Sequence edits in a minibinder against a Mut7-C RNase domain-containing protein

Target, a Mut7-C RNase domain-containing protein from Desulfarculaceae: MAEVERILVDAMLGRLARWLRLLGLDATLLQRPPSQPPPDQLLLTRRVKLRGRRGVVFIEHDRLVDQLRQTVGLPGLNIRPEAFFTRCLECNQPVRAIGRDQAAAVVADHVLMTAERFTQCPRCGKVFWPGSHGQRALEFLRQAGAWPIHPNGRRGDANRSEIAEQGS

Starting binder, 69 residues: QPPSASAESYDDMDPEEFMEMMQEFANLMKKNGSPEEVKKFLEKLEEKGWIKAFLAMMALFIEAYKKKQ

Predicted structure:
């Protein structure tokens, strides 16, 4: 499987679908998903009877973080940092840039005063504003070499906390 | 979604809340926030019960970012 165009998500996994959309992935919730997806798609499900079928990914975990980790690690997903925060979490549609004047019609004044850029879902009209800053944060962390300390304090490498300790 | 034991419930942060906290964190790092400012940020996450969720999701996003590079 070289490339995945769309992820079909069983409705039992609705929270997972929203996080996948945050990563910019096309994640379609289905109440009645097919028993096997088209060749260029994946089906994420917890239905045991579908386990092992071509294109079906059995989600093995109850915890959302573990479900997302399993999914992000799948081969064939084209996760691109430039796509982060570019898709409506509710409608699964790509959002589009809008001007401050358009945003003013729907967002609170304090948001208008603090946000630099706005996007809007063309289907539901929901306005978002943190997208460009999130990408900048991730680029900063990539250049710095990691999340400030490390997710789990890997003991295999020497002292993990030198940066955090100096920051105190 | 059935009311359930099937999902671990220590994570109440949704993706929009994550975006907002990530933006706040990014601003803090951009201006070289003091240890005290970092502590206040973490206290905000702790008050909402989001520490574990935020750290876990940040780690996932960083891993996804590195995979491209």
């Amino acid at each position: 499987m070289a490339e995945v165009e769309r992820i079909l998500v069983d409705a039992m996994l609705g929270r997972l679908a929203r996080w996948l959309r945050l990563l910019g992935l096309d994640a379609t919730l289905l109440q009645r998903p097919p028993s096997q997806p088209p060749p260029d798609q994946l089906l994420l499900t917890r239905r045991v009877k579908l386990r092992g079928r071509r294109g079906v990914v059995f989600i093995e975990h109850d915890r959302l973080v573990d479900q997302l980790r399993q999914t992000v690690g799948l081969p064939g997903l084209n996760i691109r940092p430039e796509a982060f925060f570019t898709r409506c979490l509710e409608c699964n549609q790509p959002v589009r840039a809008i001007g401050r004047d358009q945003a003013a019609a729907v967002v609170a004044d304090h948001v208008l005063m603090t946000a630099e850029r706005f996007t809007q879902c063309p289907r539901c009209g929901k306005v978002f504003w943190p997208g460009s800053h999130g990408q900048r944060a991730l680029e900063f962390l990539r250049q710095a070499g990691a999340w400030p300390i490390h997710p789990n304090g890997r003991r295999g490498d020497a002292n993990r906390s030198e940066i955090a300790e100096q920051g105190s | 979604q059935p009311p359930s034991a099937s999902a671990e419930s220590y994570d109440d942060m949704d993706p929009e809340e994550f975006m907002e906290m990530m933006q706040e964190f990014a601003n803090l790092m951009k201006k070289n926030g003091s240890p005290e400012e970092v502590k206040k940020f973490l206290e905000k996450l702790e008050e909402k019960g989001w520490i574990k969720a935020f750290l876990a999701m940040m780690a996932l996003f960083i891993e996804a970012y590195k995979k491209k590079q």

The site was a largely helical surface where target W19, L22, L23, F84, F85, L138 and L141 formed a hydrophobic patch, bordered by charged residues such as R18, K126 and R142. The binder met it mainly through helices 1 and 3. All structures and binding effects described here were predicted by computation, not measured. Each mutant was built from, and compared with, the baseline, meaning the best design up to that point. Edits always refer to binder residues.

The first mutant was E8Q/A26Q/N27Q/A56L. A26 had rested on target A137 and A56 on V65, while N27 grazed H133 and E8 had no regular partner. The edits made predicted binding weaker. Q26 gained a hydrogen bond to the target H133 backbone and L56 stayed on V65, but binder Y10 lost its hydrogen bond to target R63, and binder M57 left L64. Such losses may have outweighed the gains.

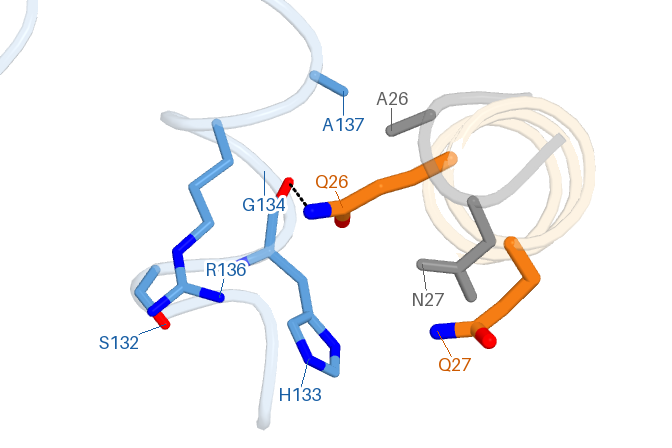
A26Q/N27Q near target H133 and A137, with old side chains in gray, new ones in orange and target residues in blue. In every panel, a dashed line is a polar contact in that particular model; only those that persist from model to model count as bonds in the text.

K68S shortened a helix 3 lysine that lay against target P81. Once it was adopted, the binder was predicted to hold the target more tightly, and this became the baseline. S68 kept the P81 contact, while binder M58 gained target L141 and binder F54 and L55 left W147. The long, charged side chain was apparently unnecessary, although the contacts did not clearly explain the gain.

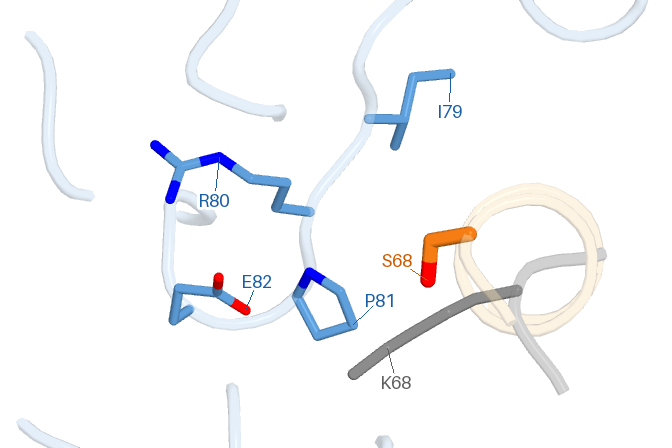
K68S beside target I79, R80, P81 and E82.

A56Y/A64F enlarged two helix 3 alanines that touched target V65 and I79, respectively. Binding was expected to be weaker than the baseline's. Y56 extended to target R69 and P151, and F64 to P81 and F84, but binder D11 and M57 lost their packing against target L64. The rings may have added local contact at the expense of the fit elsewhere.

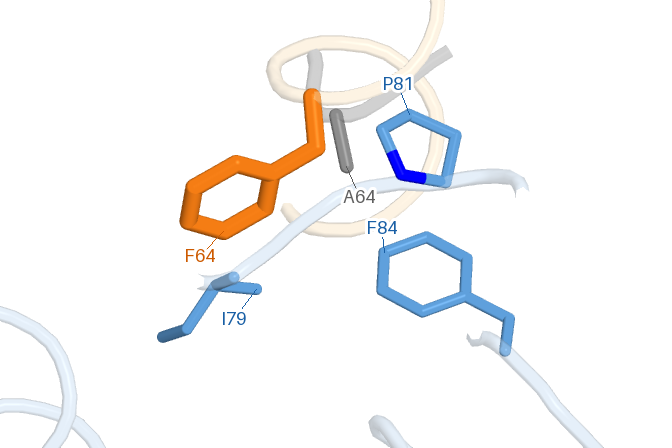
A64F near target I79, P81 and F84, with the old binder laid onto the new pose.

Y10L/M19R changed a loop tyrosine lying on target R63 and V65, and a helix 1 methionine nestled against L22, F85, F128 and P130. The predicted effect was a large impairment. The binder shifted, with L10 meeting target W19, L64 and V65, and R19 keeping the methionine's partners except P130. Placing a charge among nonpolar side chains was a plausible cost, though Y10L could also have contributed.

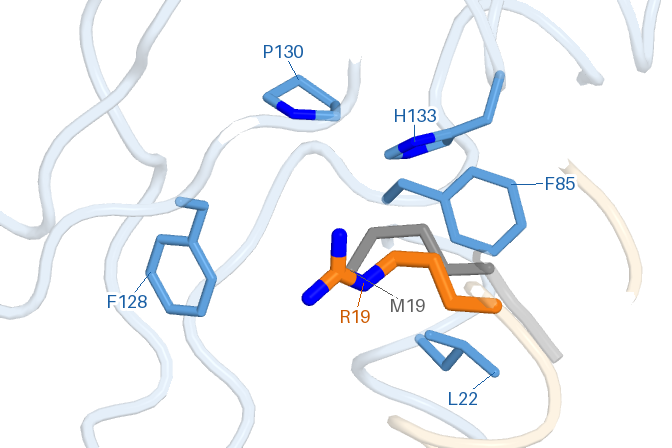
M19R among target L22, F85, F128 and P130.

In D11E/E20K/K30V, the original D11 had hydrogen bonded to target R15 and the L64 backbone, E20 had brushed W129, and K30 had no lasting contact. When these edits were modeled, the complex was stabilized, and all were carried forward. In a shifted pose, K20 lay against target W129, E11 only skimmed L64, and V30 remained free. Binder D14 gained a salt bridge to target R18. That bridge may have helped, as may lysine's compatibility with an aromatic ring.

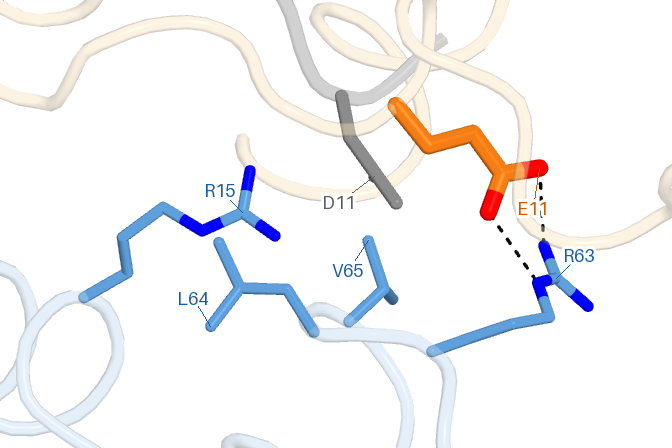
D11E near target R15, R63, L64 and V65.

A7L/E16Q/F18Y/K67E altered E16, which formed a salt bridge with target K126, F18, which leaned on W19, and K67, which hydrogen bonded to the V72 backbone. A7 had no stable partner. The edits made predicted binding far weaker, and the binder could not be placed reliably. Glutamine cannot form a salt bridge, and glutamate cannot donate a hydrogen bond as lysine does, so several causes were plausible.

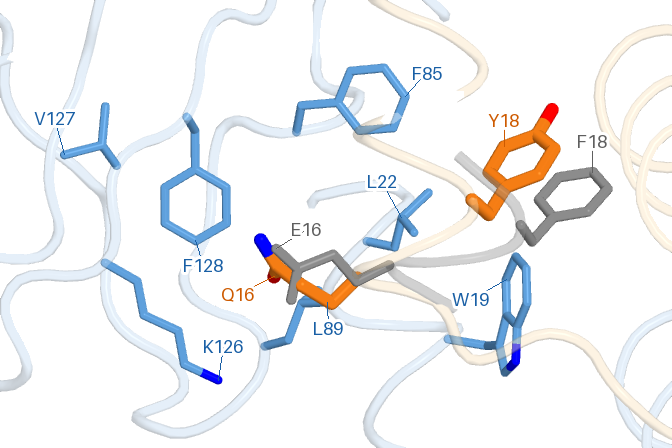
E16Q/F18Y with target W19, L22 and K126.

P15K/L55A/F61R/Y65N involved both contact helices. P15 had sat against target R18, W19, L22 and L89, F61 among W19, L22, L23, F84 and F85, and Y65 against P81, L138, L141 and R142. L55 had only grazed P151. With these edits, the binder was predicted to bind far more loosely, and no dependable pose emerged. Introducing charges into the hydrophobic patch while removing aromatic rings probably disrupted the core packing.

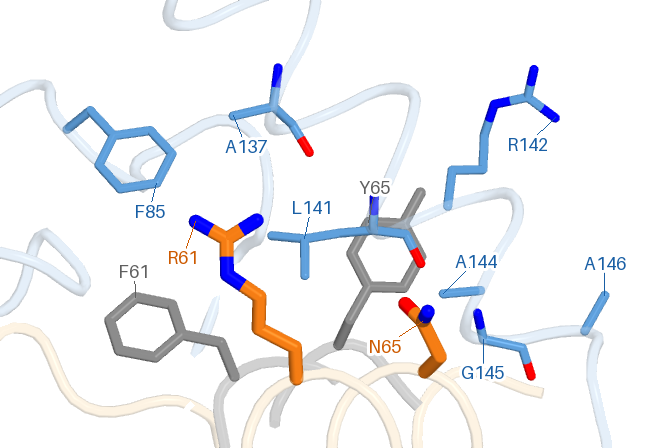
Y65N/F61R near target F85, L141 and R142, with the mutant laid onto the earlier design's pose.

Q1N/K31E changed a terminal residue and a helix 1 lysine, neither in sustained contact with the target. Expected binding fell below the baseline's. The new side chains also stayed clear of the target, and binder N27 gained a hydrogen bond to target H133. The contacts did not account for the result.

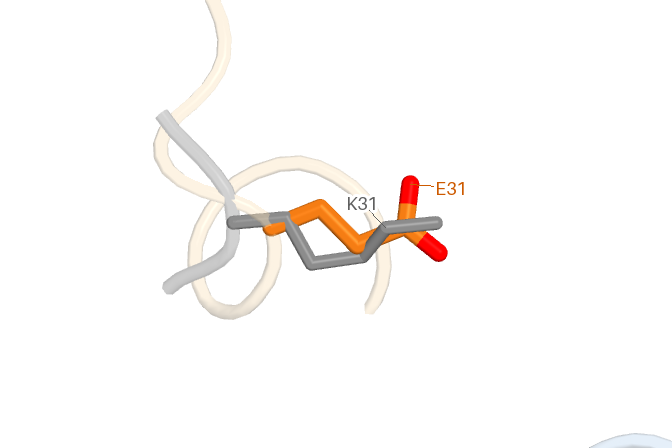
K31E, with the old binder laid onto the new pose and no target residue close enough to draw.

N27Y/M57A/F61L replaced N27, hydrogen bonded to target R136, M57, lodged against W19, L64, V65 and L68, and F61 in the hydrophobic patch. The modeled effect was a severe impairment. As the pose moved, A57 retained only target W19, L61 touched L23, F84 and L138, and Y27 hardly reached H133. Both helix 3 replacements were nonpolar but smaller, suggesting that this surface needed volume as well as hydrophobicity.

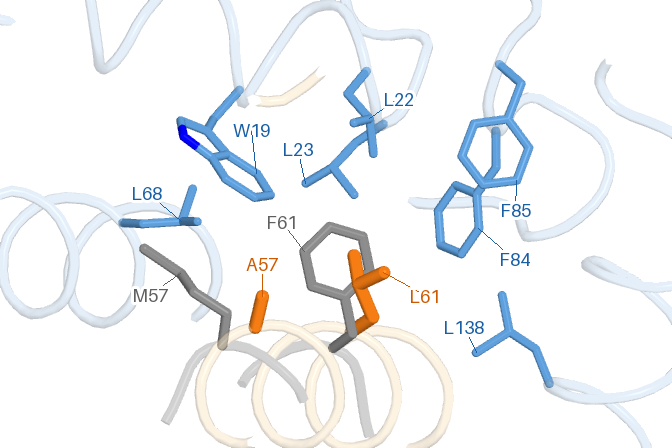
F61L/M57A with target W19, L22, L23, L68, F84 and F85.

K20L/Q23S/A64K edited K20, which lay on target W129, Q23, which touched W129 and H133, and A64 beside I79. When it was modeled, the complex was greatly destabilized. S23 hydrogen bonded to target H133, but L20 made only glancing contact with W129 and P130. K64 bonded to the target V72 backbone as binder K67 let go of it. That exchange probably added little, while the looser packing on W129 may have been costly.

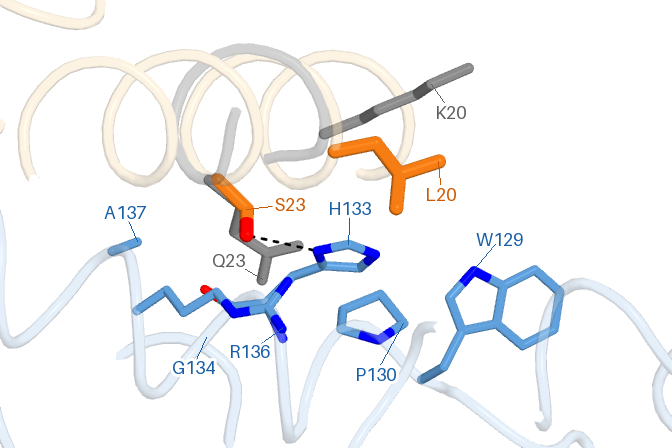
Q23S/K20L near target W129, P130 and H133.

F18L/F25W exchanged the helix 1 phenylalanines that contacted target W19 and F140, respectively. The pair made computed binding much weaker and left no trustworthy pose to inspect. Leucine may have matched W19 less well than a flat ring did, or tryptophan may have been too bulky at position 25.

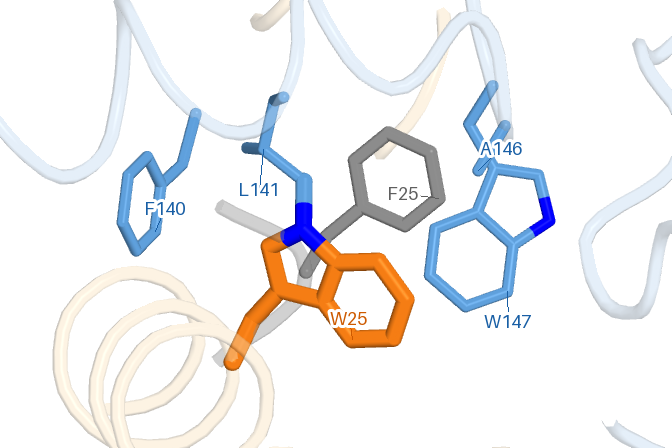
F25W beside target F140, L141, A146 and W147.

F61Y/Y65H substituted other rings for F61 in the hydrophobic patch and Y65 between target P81 and R142. Once these were in place, predicted binding was far looser, and the binder's position became uncertain. Aromatic character alone therefore seemed insufficient. A hydroxyl at 61 could be costly to bury, and histidine offers less nonpolar surface than tyrosine.

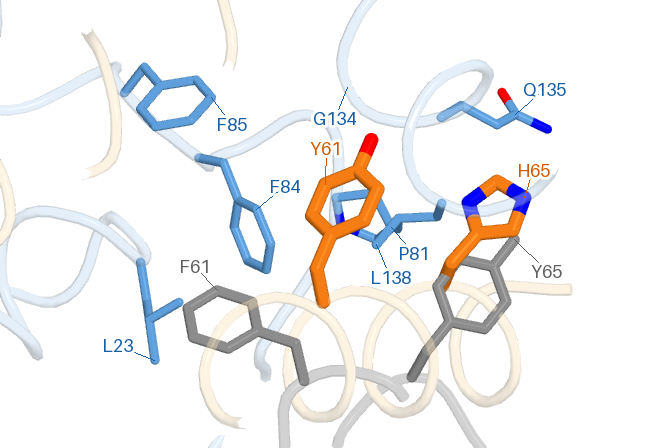
F61Y/Y65H with target L23, P81, F84, F85 and L138.

In S6W/Q23I/A64E/K67I, the original Q23 had touched target W129 and H133, A64 had met I79, and K67 had bonded to the V72 backbone. S6 had no consistent contact. Binding was expected to be far weaker than the baseline's, and no credible arrangement was found. Possible reasons included a charge next to target I79 and the loss of side-chain hydrogen bonding at binder position 67.

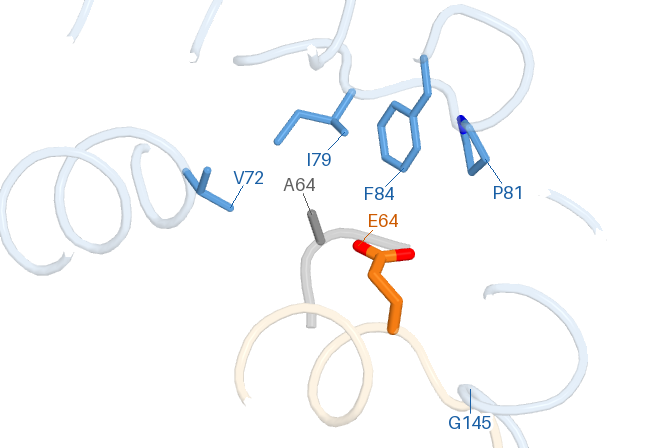
A64E near target V72, I79, P81 and F84, with the mutant laid onto the earlier design's pose.

E11D/E16I/Y65R changed E11, lightly touching target L64, E16, paired with K126, and Y65, set against P81, L138, L141 and R142. The prediction was a large impairment. In a shifted pose, D11 regained its bond to the target L64 backbone, but I16 could not keep the salt bridge. R65 paired with target E139, yet left L138 and L141 and lay near the positive R142. Repulsion and lost contacts probably outweighed the new bonds.

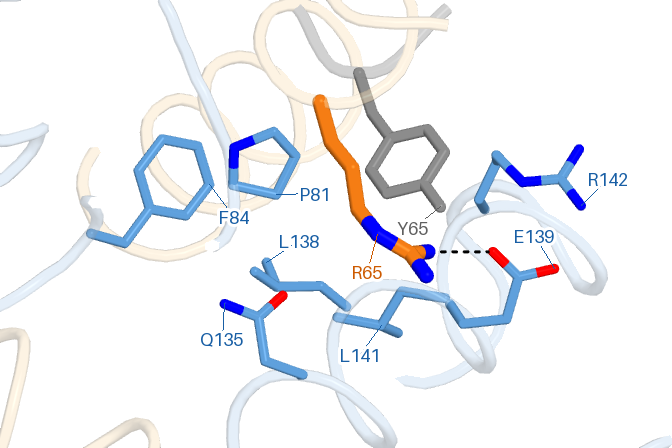
Y65R among target P81, L138, E139 and R142.

P15D/E46Y/A59N replaced the proline tucked against target R18, W19, L22 and L89, along with two residues lacking steady partners. When modeled, the complex was strongly destabilized and had no well-defined pose. As with P15K, a charge may have suited this mostly nonpolar niche poorly, although neither edit was tested alone.

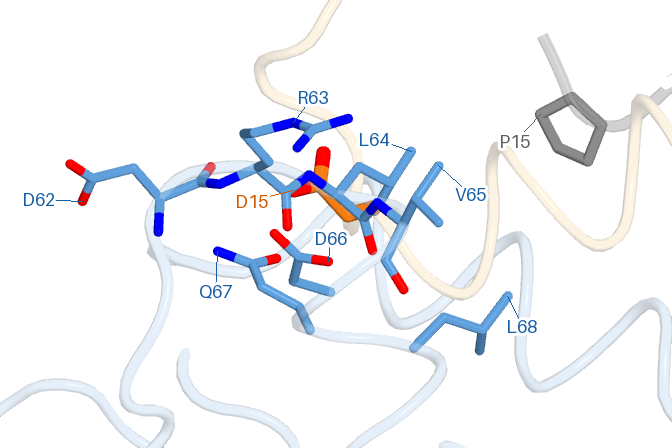
P15D near target R63, L64 and V65, with the mutant laid onto the earlier design's pose.

Q1N/M22F/Q23N/L42Y changed M22, against target A137 and L141, and Q23, against W129 and H133. Q1 and the helix 2 residue L42 had no persistent contacts. The edits made predicted binding stronger and entered the baseline. The binder shifted, placing F22 against target F85, G134 and L138, while N23 hydrogen bonded to the backbone of W129 and P130. Y42 bonded to the target I149 backbone and lay along I149, H150 and P151. Aromatic packing, backbone bonds and the recruitment of helix 2 could each have helped.

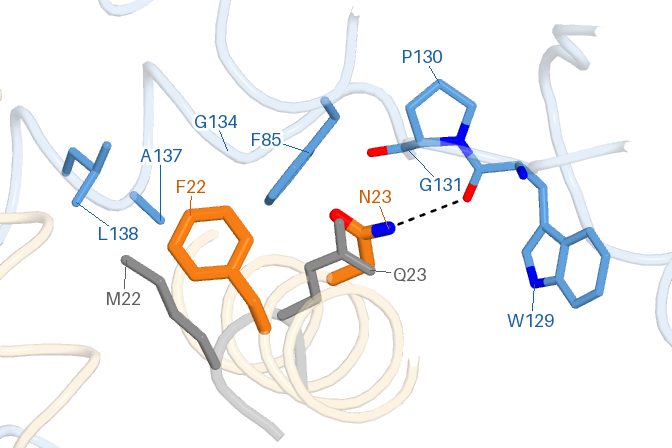
Q23N/M22F with target F85, W129, P130, G134 and L138.

L60I/I62L swapped isomers in helix 3, where L60 had touched target L68 and R69, and I62 had touched L141 and W147. With the swap, the binder was predicted to bind more tightly, and both edits were kept. I60 added target V65 and V72, while L62 met L138, L141 and R142. Because size and charge were unchanged, a better match of shape was the likely reason.

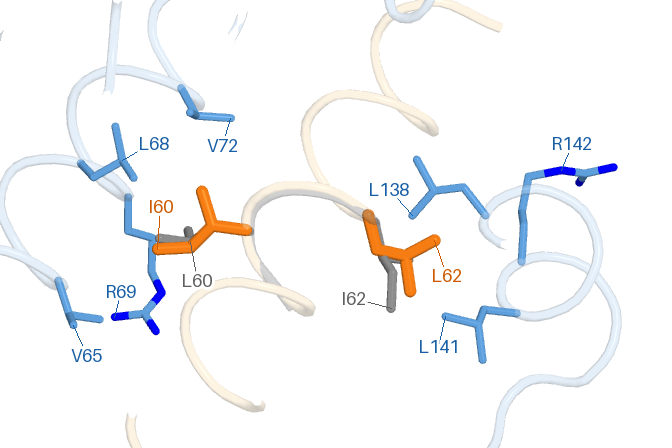
L60I/I62L with target V65, L68, R69, V72, L138, L141 and R142.

The best design overall carried Q1N/D11E/E20K/M22F/Q23N/K30V/L42Y/L60I/I62L/K68S. It had a confidently modeled interface and was predicted to bind far better than the starting binder.

Final binder: NPPSASAESYEDMDPEEFMKMFNEFANLMVKNGSPEEVKKFYEKLEEKGWIKAFLAMMAIFLEAYKKSQ

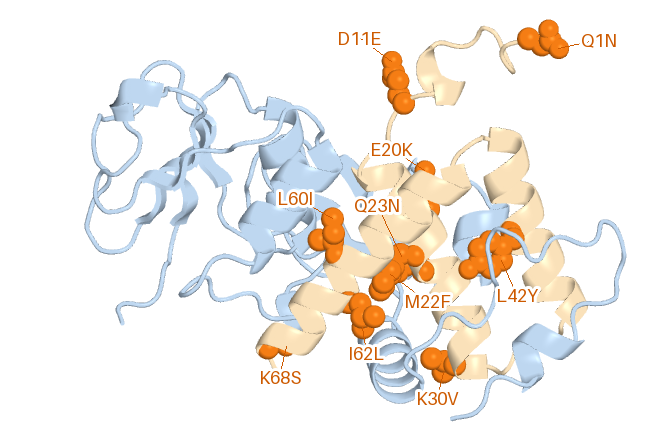
The whole final complex, with the target in pale blue, the binder in pale orange and side chains that differ from the start as orange spheres.

Taken together, the predictions favored a closely fitted hydrophobic core. Binder P15, F18, M19, M57 and F61 covered the target surface around W19, L22 and F85, and binder F22, L62 and Y65 gathered around target L138. Binder F25 lay on target L141 and W147, and binder I60 spanned V65 to V72. Phenylalanine at 61 and tyrosine at 65 were consistently preferred, as every mutant that replaced either fared far worse.

Around that core, the predictions favored acidic binder residues at 14 and 16 for target R18 and K126, and lysine at 20 for W129. They also favored side chains able to hydrogen bond to the target backbone, as binder N23, Y42 and K67 did, and small residues at 64 and 68. They argued against charges at binder positions 15, 19, 61 and 65, smaller core side chains, and bulk or charge at 64. Only K68S was tested alone, so the other preferences remain inferences from combined edits and modeled contacts.